# An antibody against a CdiI immunity protein

The surface covered by this binder is a mostly helical face of a CdiI immunity protein domain-containing protein from Bacillus wiedmannii, where hydrophobic side chains lie among charged ones. The binder is an antibody Fv with a heavy and a light chain. Every structure and outcome here comes from a predictive model, and no binding has been measured.

Target sequence: MDKIPPILLTNIDTLDAVFQFLAGTFHQDTFYEDALKELLEETHKEYLQDAIVFLSEFLKNDYSSEEKREYIRYSADGIYFEGLEITPLEWLENIVEILKQTVRVY

Starting design: VH: QVQLKQSGPGLVQPSQSLSITCTVSGFPLFIYPVHWVRQSPGKGLEWLGLILTSKIKSYSPAFISRLSISEDNSKSQVFFKMNSLQADDTAIYFCARDDLGRGIIAMAYWGQGTSVTVSS VL: DIVMTQSQKFMSTTVGDRVSITCKASQNVDDWLAWYQQKPGQSPKLLIYSATNRYTGVPDRFTGSGSGTDFTLTISNMQSEDLADYFCQQNYDVHSITFGGGTKLEIK

Numbering runs sequentially along each chain rather than following an antibody scheme. Antibody residues are marked heavy or light, and all others belong to the target. At the outset, heavy CDR-H1 lies against Leu36 and Ile98, CDR-H2 against Glu41, and CDR-H3 against Glu97 and Gln101, while the light chain meets Arg104 and Val105. Each variant is built on, and compared with, the best design so far, called the parent sequence.

## The heavy-chain loops on the helical face

The first variant combines heavy P28K in CDR-H1 with heavy S54Y in CDR-H2. The proline grazes Tyr32, Glu33 and Glu85, and the serine grazes Glu41. The result is a large predicted loss, with no reliable placement of the antibody. These faint contacts do not explain it, though removing a proline may loosen its loop.

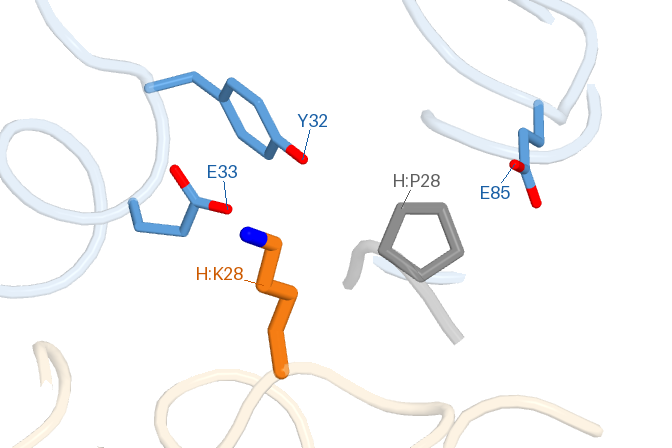
Heavy P28K overlaid on the parent's pose near Tyr32, Glu33 and Glu85, with the old side chain gray, the new one orange and target residues blue. Only one of the repeated predictions is pictured each time, with dashes for its possible hydrogen bonds; the text follows the consensus of the predictions, so the two can differ.

Heavy D98T and I105L both fall in CDR-H3, where the aspartate brushes Gln101 and the isoleucine brushes Glu97, Gln101 and Arg104. The pair gives a predicted loss. The threonine still skims Gln101 and the leucine skims only Gln101 and Arg104, a difference too small to offer a clear cause.

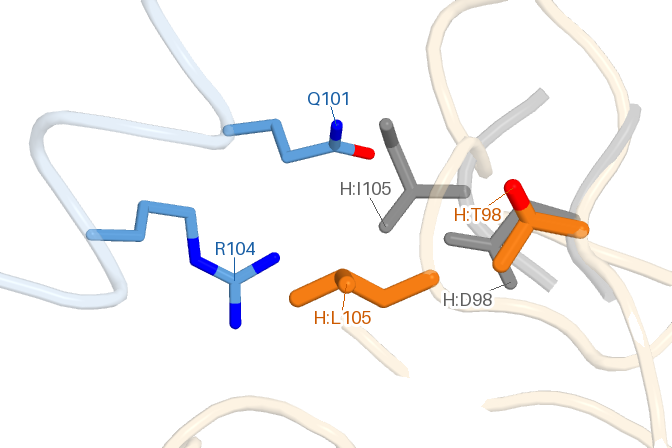
Heavy I105L and D98T beside Gln101 and Arg104, with the old binder overlaid on the new pose.

Heavy L100F and G101Y put aromatic rings into the same loop. The leucine rests on Glu97, Ile98 and Gln101, while the glycine just reaches Asn94. A predicted loss follows. The phenylalanine keeps Ile98 and Gln101 but gives up Glu97, and the tyrosine finds Ile86. That new contact may not repay the cost of crowding the loop.

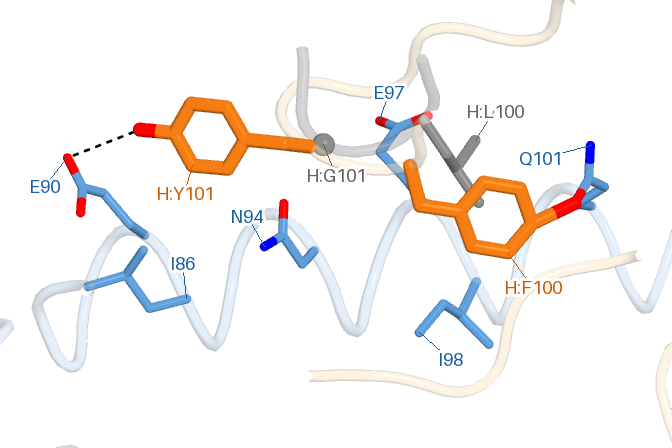
Heavy L100F and G101Y among Ile86, Asn94, Glu97, Ile98 and Gln101.

The same leucine and glycine take smaller replacements in heavy L100I and G101S. This too is a predicted loss. The isoleucine lets go of Ile98, while the serine packs there and makes a backbone hydrogen bond with Asn94. Heavy Phe30 shifts from Tyr32, Trp91 and Asn94 toward Glu33 and Leu36, suggesting that changes in CDR-H3 can unsettle a neighbouring loop.

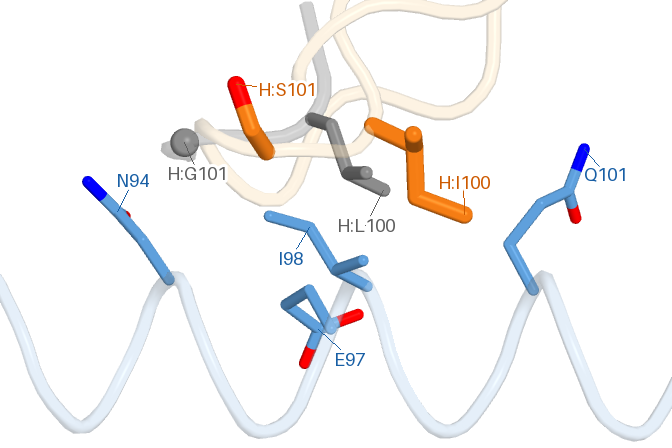
Heavy L100I and G101S beside Asn94, Glu97, Ile98 and Gln101.

Heavy I31T and L50A shrink an isoleucine lying on Leu36 and Lys37 and a leucine lying on Val105. The predicted loss is large. The threonine retains only Leu36, the alanine merely grazes Tyr106, and heavy Phe30 again leaves Tyr32, Trp91 and Asn94. Thinner hydrophobic packing is a plausible cause.

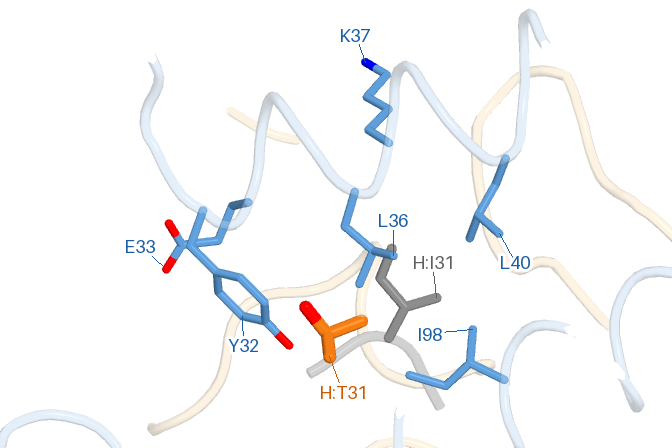
Heavy I31T near Leu36, Lys37, Leu40 and Ile98.

## The rim and the target's C-terminal end

Heavy S54R and G103T enlarge two residues that have only glancing contact, with Glu41 and Glu97 respectively. The model returns a large predicted loss and no dependable pose. An arginine near a glutamate looks attractive, but Lys37 is also close, and a branched threonine may restrict a backbone that glycine leaves free.

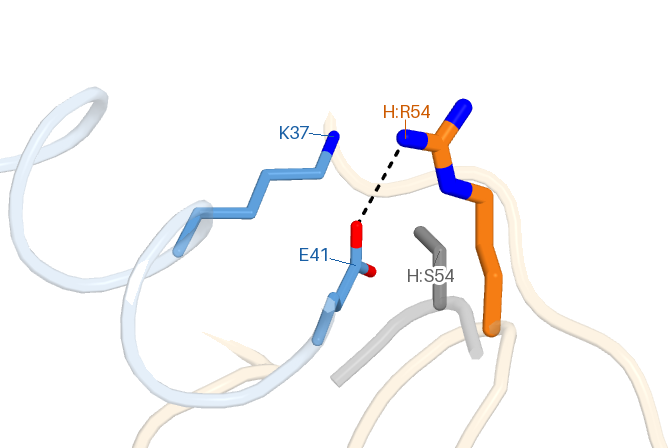
Heavy S54R near Lys37 and Glu41.

Heavy L29H alters a leucine packed against Ile86, and heavy I56Q an isoleucine nestled among Leu40, Glu41, Val105 and Tyr106. Together they bring a large predicted loss, leaving the complex unresolved. Both put polar groups against largely greasy surfaces, which probably offer little in return for the water those groups must shed.

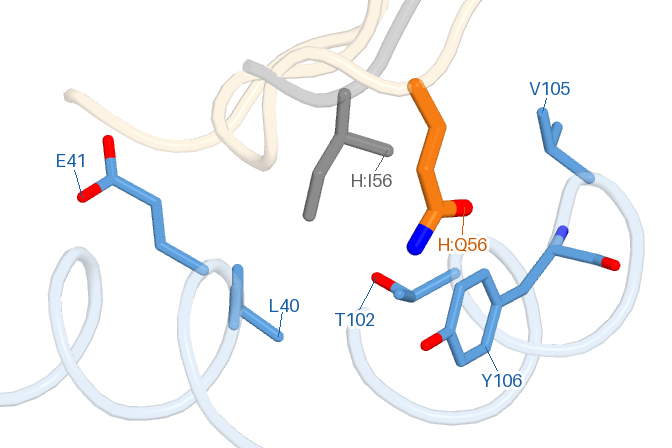
Heavy I56Q among Leu40, Glu41, Val105 and Tyr106.

Heavy L100M and G101E return to the leucine on Glu97, Ile98 and Gln101 and the glycine near Asn94. There is a large predicted loss, and no trustworthy pose. The added glutamate might be repelled by Glu97. Because these positions change together each time, their separate preferences remain unknown.

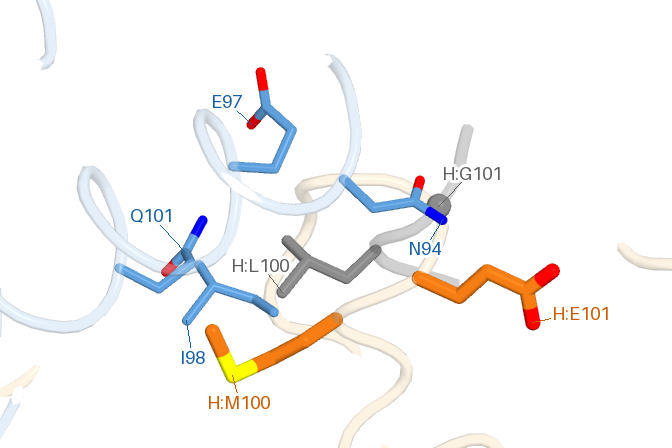
Heavy L100M and G101E near Asn94, Glu97, Ile98 and Gln101.

Heavy D98Q, at the aspartate that brushes Gln101, comes with light H95W in CDR-L3. The histidine packs against Val105 and hydrogen-bonds to its backbone. The variant shows a large predicted loss and cannot be placed with confidence. Tryptophan may be too bulky to reproduce the histidine's geometry.

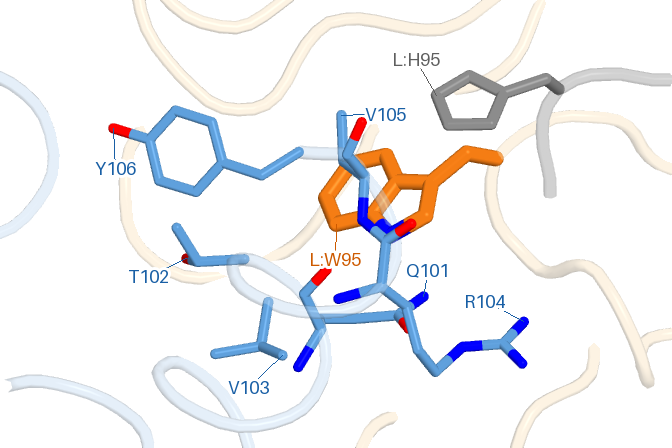
Light H95W overlaid on the parent's pose near Arg104, Val105 and Tyr106.

Heavy D98N removes the charge from that same aspartate, and heavy G103S adds a hydroxyl where the glycine skims Glu97. The outcome is a predicted loss. The asparagine stays marginal and the serine hydrogen-bonds to Glu97, but heavy Phe30 loses Tyr32, Trp91 and Asn94. A new surface bond apparently does not offset disturbed packing elsewhere.

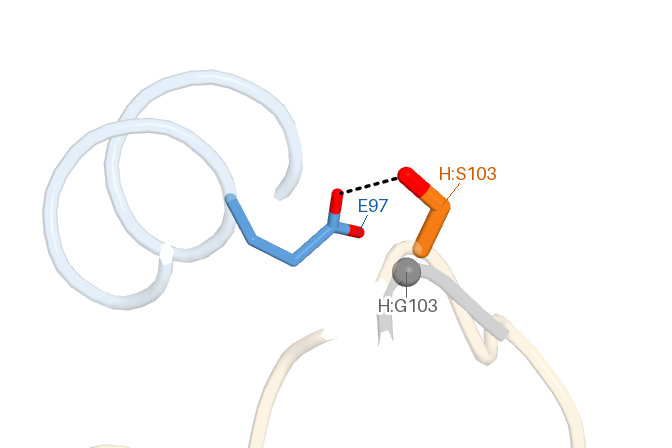
Heavy G103S beside Glu97.

## The helix bearing Gln101 and Arg104

Heavy L52I reshapes a CDR-H2 leucine that rests on Thr102, and heavy I104T replaces a CDR-H3 isoleucine with no steady target contact. This is a predicted gain, and both swaps enter the parent sequence. The new isoleucine spans Ile98, Gln101 and Thr102, while the threonine grazes Gln101. Heavy Leu29, Ile31 and Pro33 pick up Tyr32, Leu40 and Ile98 respectively, although heavy Phe30 loses Tyr32 and heavy Leu100 loses Gln101. The loops seem to settle into a closer overall fit.

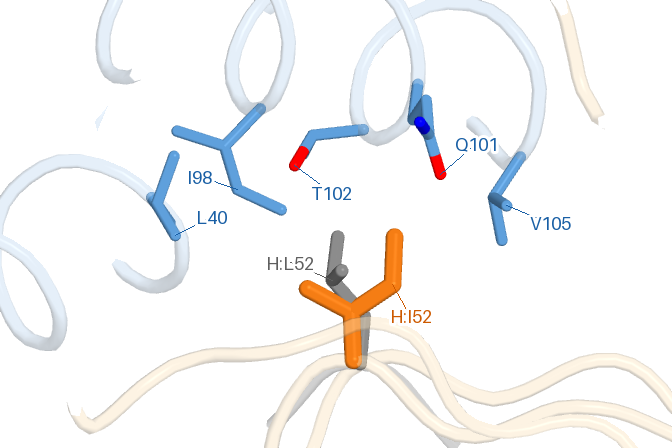
Heavy L52I among Leu40, Ile98, Gln101, Thr102 and Val105.

Heavy I105F is paired with light N91D. The isoleucine now packs on Gln101, and the asparagine hydrogen-bonds to Arg104 through both backbone and side chain. A predicted gain results, so the parent sequence takes both swaps. The phenylalanine covers Gln101, Arg104 and Val105, and the aspartate keeps the backbone bond while forming a salt bridge with Arg104. Heavy Gly103 and Thr104 add backbone hydrogen bonds with Arg104 and Gln101 respectively. Broader packing and charge pairing probably reinforce each other.

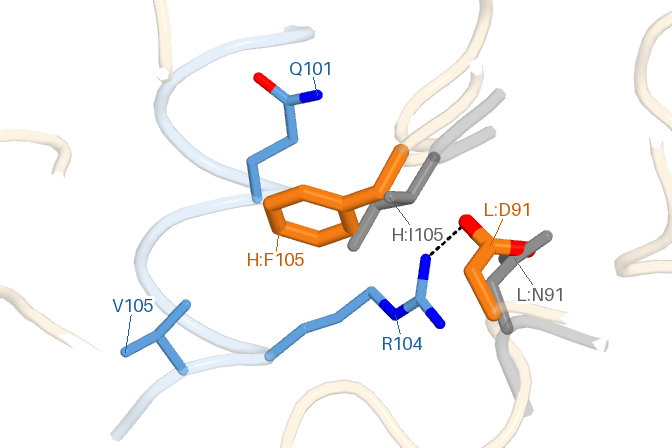
Heavy I105F and light N91D around Gln101, Arg104 and Val105.

Heavy I52L restores leucine where isoleucine currently touches Ile98 and Gln101, and heavy F105S removes the ring from Gln101, Arg104 and Val105. A large predicted loss ensues. The leucine returns to Thr102, the serine makes no lasting contact, and heavy Leu29 slips off Tyr32 and Leu84. The space vacated by the ring is a likely contributor.

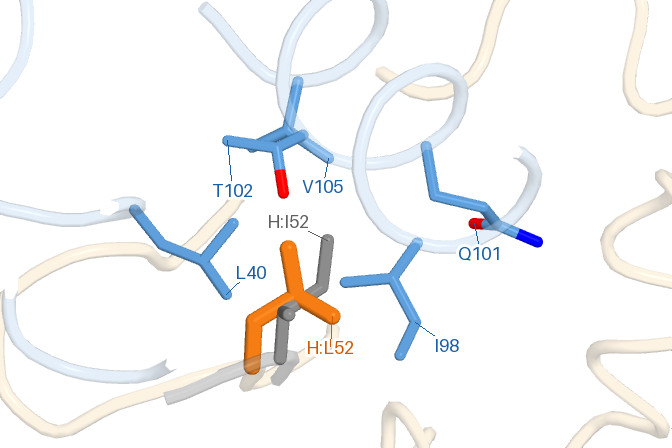
Heavy I52L near Ile98, Gln101 and Thr102.

Heavy F30D replaces a ring set among Leu36, Trp91, Asn94, Ile95 and Ile98, while light D91F replaces the salt-bridge partner of Arg104. The prediction is a large loss, with no credible pose. Either could be costly, since one puts charge into a hydrophobic pocket and the other takes it from an ion pair.

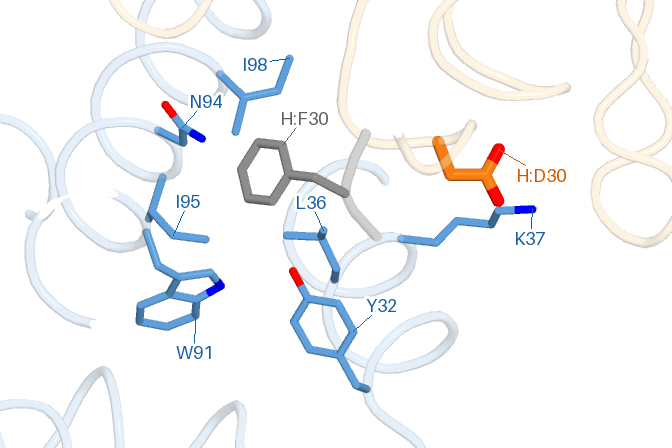
Heavy F30D overlaid on the parent's pose among Leu36, Trp91, Asn94, Ile95 and Ile98.

Heavy L50H changes a leucine that now only skims Val105, and heavy F105Q changes the ring over Gln101, Arg104 and Val105. The pose becomes uncertain in another large predicted loss. Polar side chains are presumably poor covers for the valine.

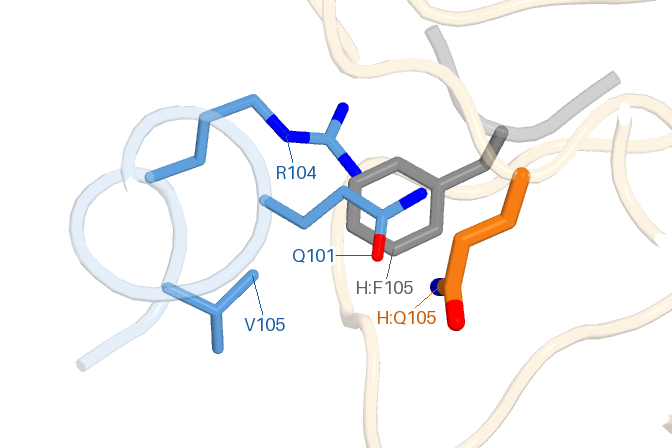
Heavy F105Q beside Gln101, Arg104 and Val105.

Heavy I56T and F105S trim the isoleucine against Leu40, Glu41, Val105 and Tyr106 along with that same ring. Here the predicted loss is large, and no stable placement emerges. Threonine keeps isoleucine's branching but offers less nonpolar surface, so both swaps likely weaken the packing around Val105.

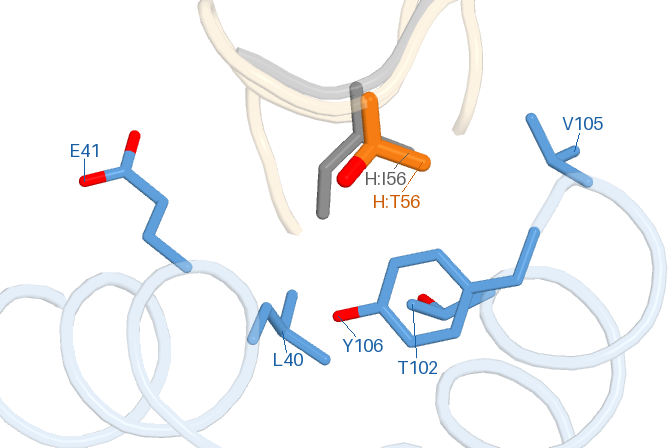
Heavy I56T among Leu40, Glu41, Val105 and Tyr106.

Heavy I52R acts on the isoleucine touching Ile98 and Gln101, and light D91W on the aspartate paired with Arg104. They produce a large predicted loss without a convincing complex. Arginine may be too long and too charged for this site, and tryptophan cannot supply the salt bridge.

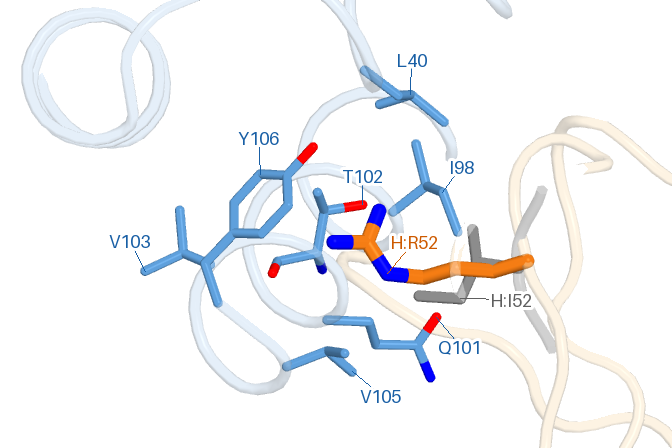
Heavy I52R overlaid on the parent's pose near Ile98, Gln101, Thr102 and Val105.

Heavy D98T is tried again, now with heavy R102N. In this parent sequence the aspartate hydrogen-bonds to Gln101, and the arginine makes a backbone hydrogen bond with Glu97. The variant earns a predicted gain, and both swaps are kept. Both bonds persist, so the contacts do not explain the improvement. Heavy D98T was earlier part of a predicted loss, so its value may depend on context, or the gain may come from its partner.

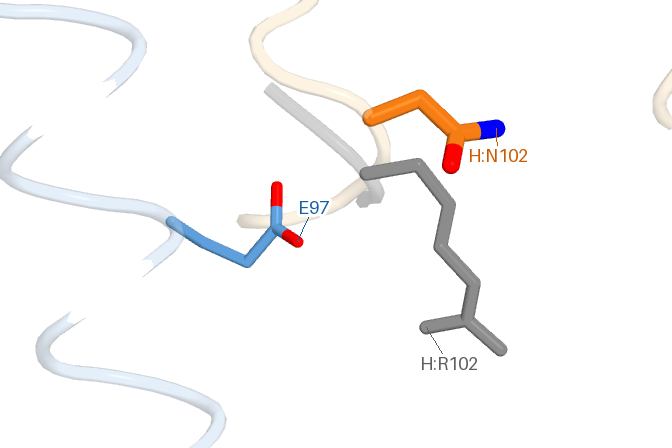
Heavy R102N beside Glu97.

## The complete interface

The best design carries heavy L52I, D98T, R102N, I104T and I105F, plus light N91D. It represents a large predicted gain over the start, and its interface is modelled with confidence.

Final design: VH: QVQLKQSGPGLVQPSQSLSITCTVSGFPLFIYPVHWVRQSPGKGLEWLGLIITSKIKSYSPAFISRLSISEDNSKSQVFFKMNSLQADDTAIYFCARTDLGNGTFAMAYWGQGTSVTVSS VL: DIVMTQSQKFMSTTVGDRVSITCKASQNVDDWLAWYQQKPGQSPKLLIYSATNRYTGVPDRFTGSGSGTDFTLTISNMQSEDLADYFCQQDYDVHSITFGGGTKLEIK

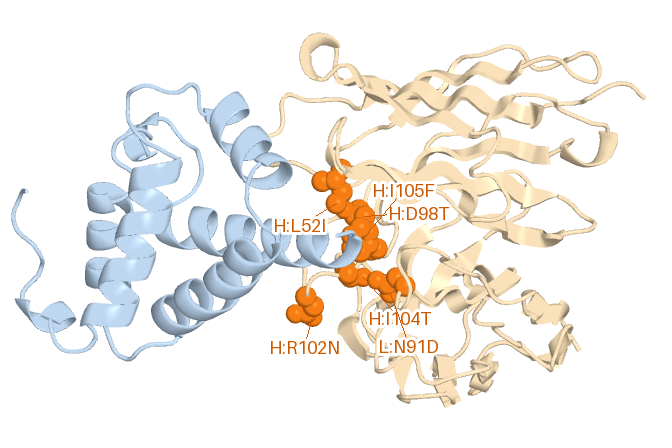
The final complex, with the target pale blue, the binder pale orange and side chains that differ from the start as orange spheres.

Because the swaps come in pairs, preferences at single positions are inferences. The predictions favor hydrophobic side chains in CDR-H1: heavy Leu29 against Tyr32, Leu84 and Ile86, heavy Phe30 against Trp91, Ile95 and Ile98, and heavy Ile31 against Leu36 and Leu40. Around Val105 they favor branched aliphatics at heavy 52 and 56, an aromatic ring at heavy 105, and light His95 bonding to the target's backbone.

The favored polar contacts are specific. Light Asp91 pairs with Arg104, heavy Glu71 with Lys37, and heavy Lys55 with Glu42, while heavy Thr53 hydrogen-bonds to Glu41. CDR-H3 lays heavy Leu100 on Ile98 and makes backbone hydrogen bonds with Glu97, Gln101 and Arg104.

The predictions disfavor small or polar replacements at the main hydrophobic contacts, aromatics in place of light Asp91, and added bulk at heavy Ser54, Gly101 and Gly103. A new contact appears worthwhile only when the surrounding packing holds up.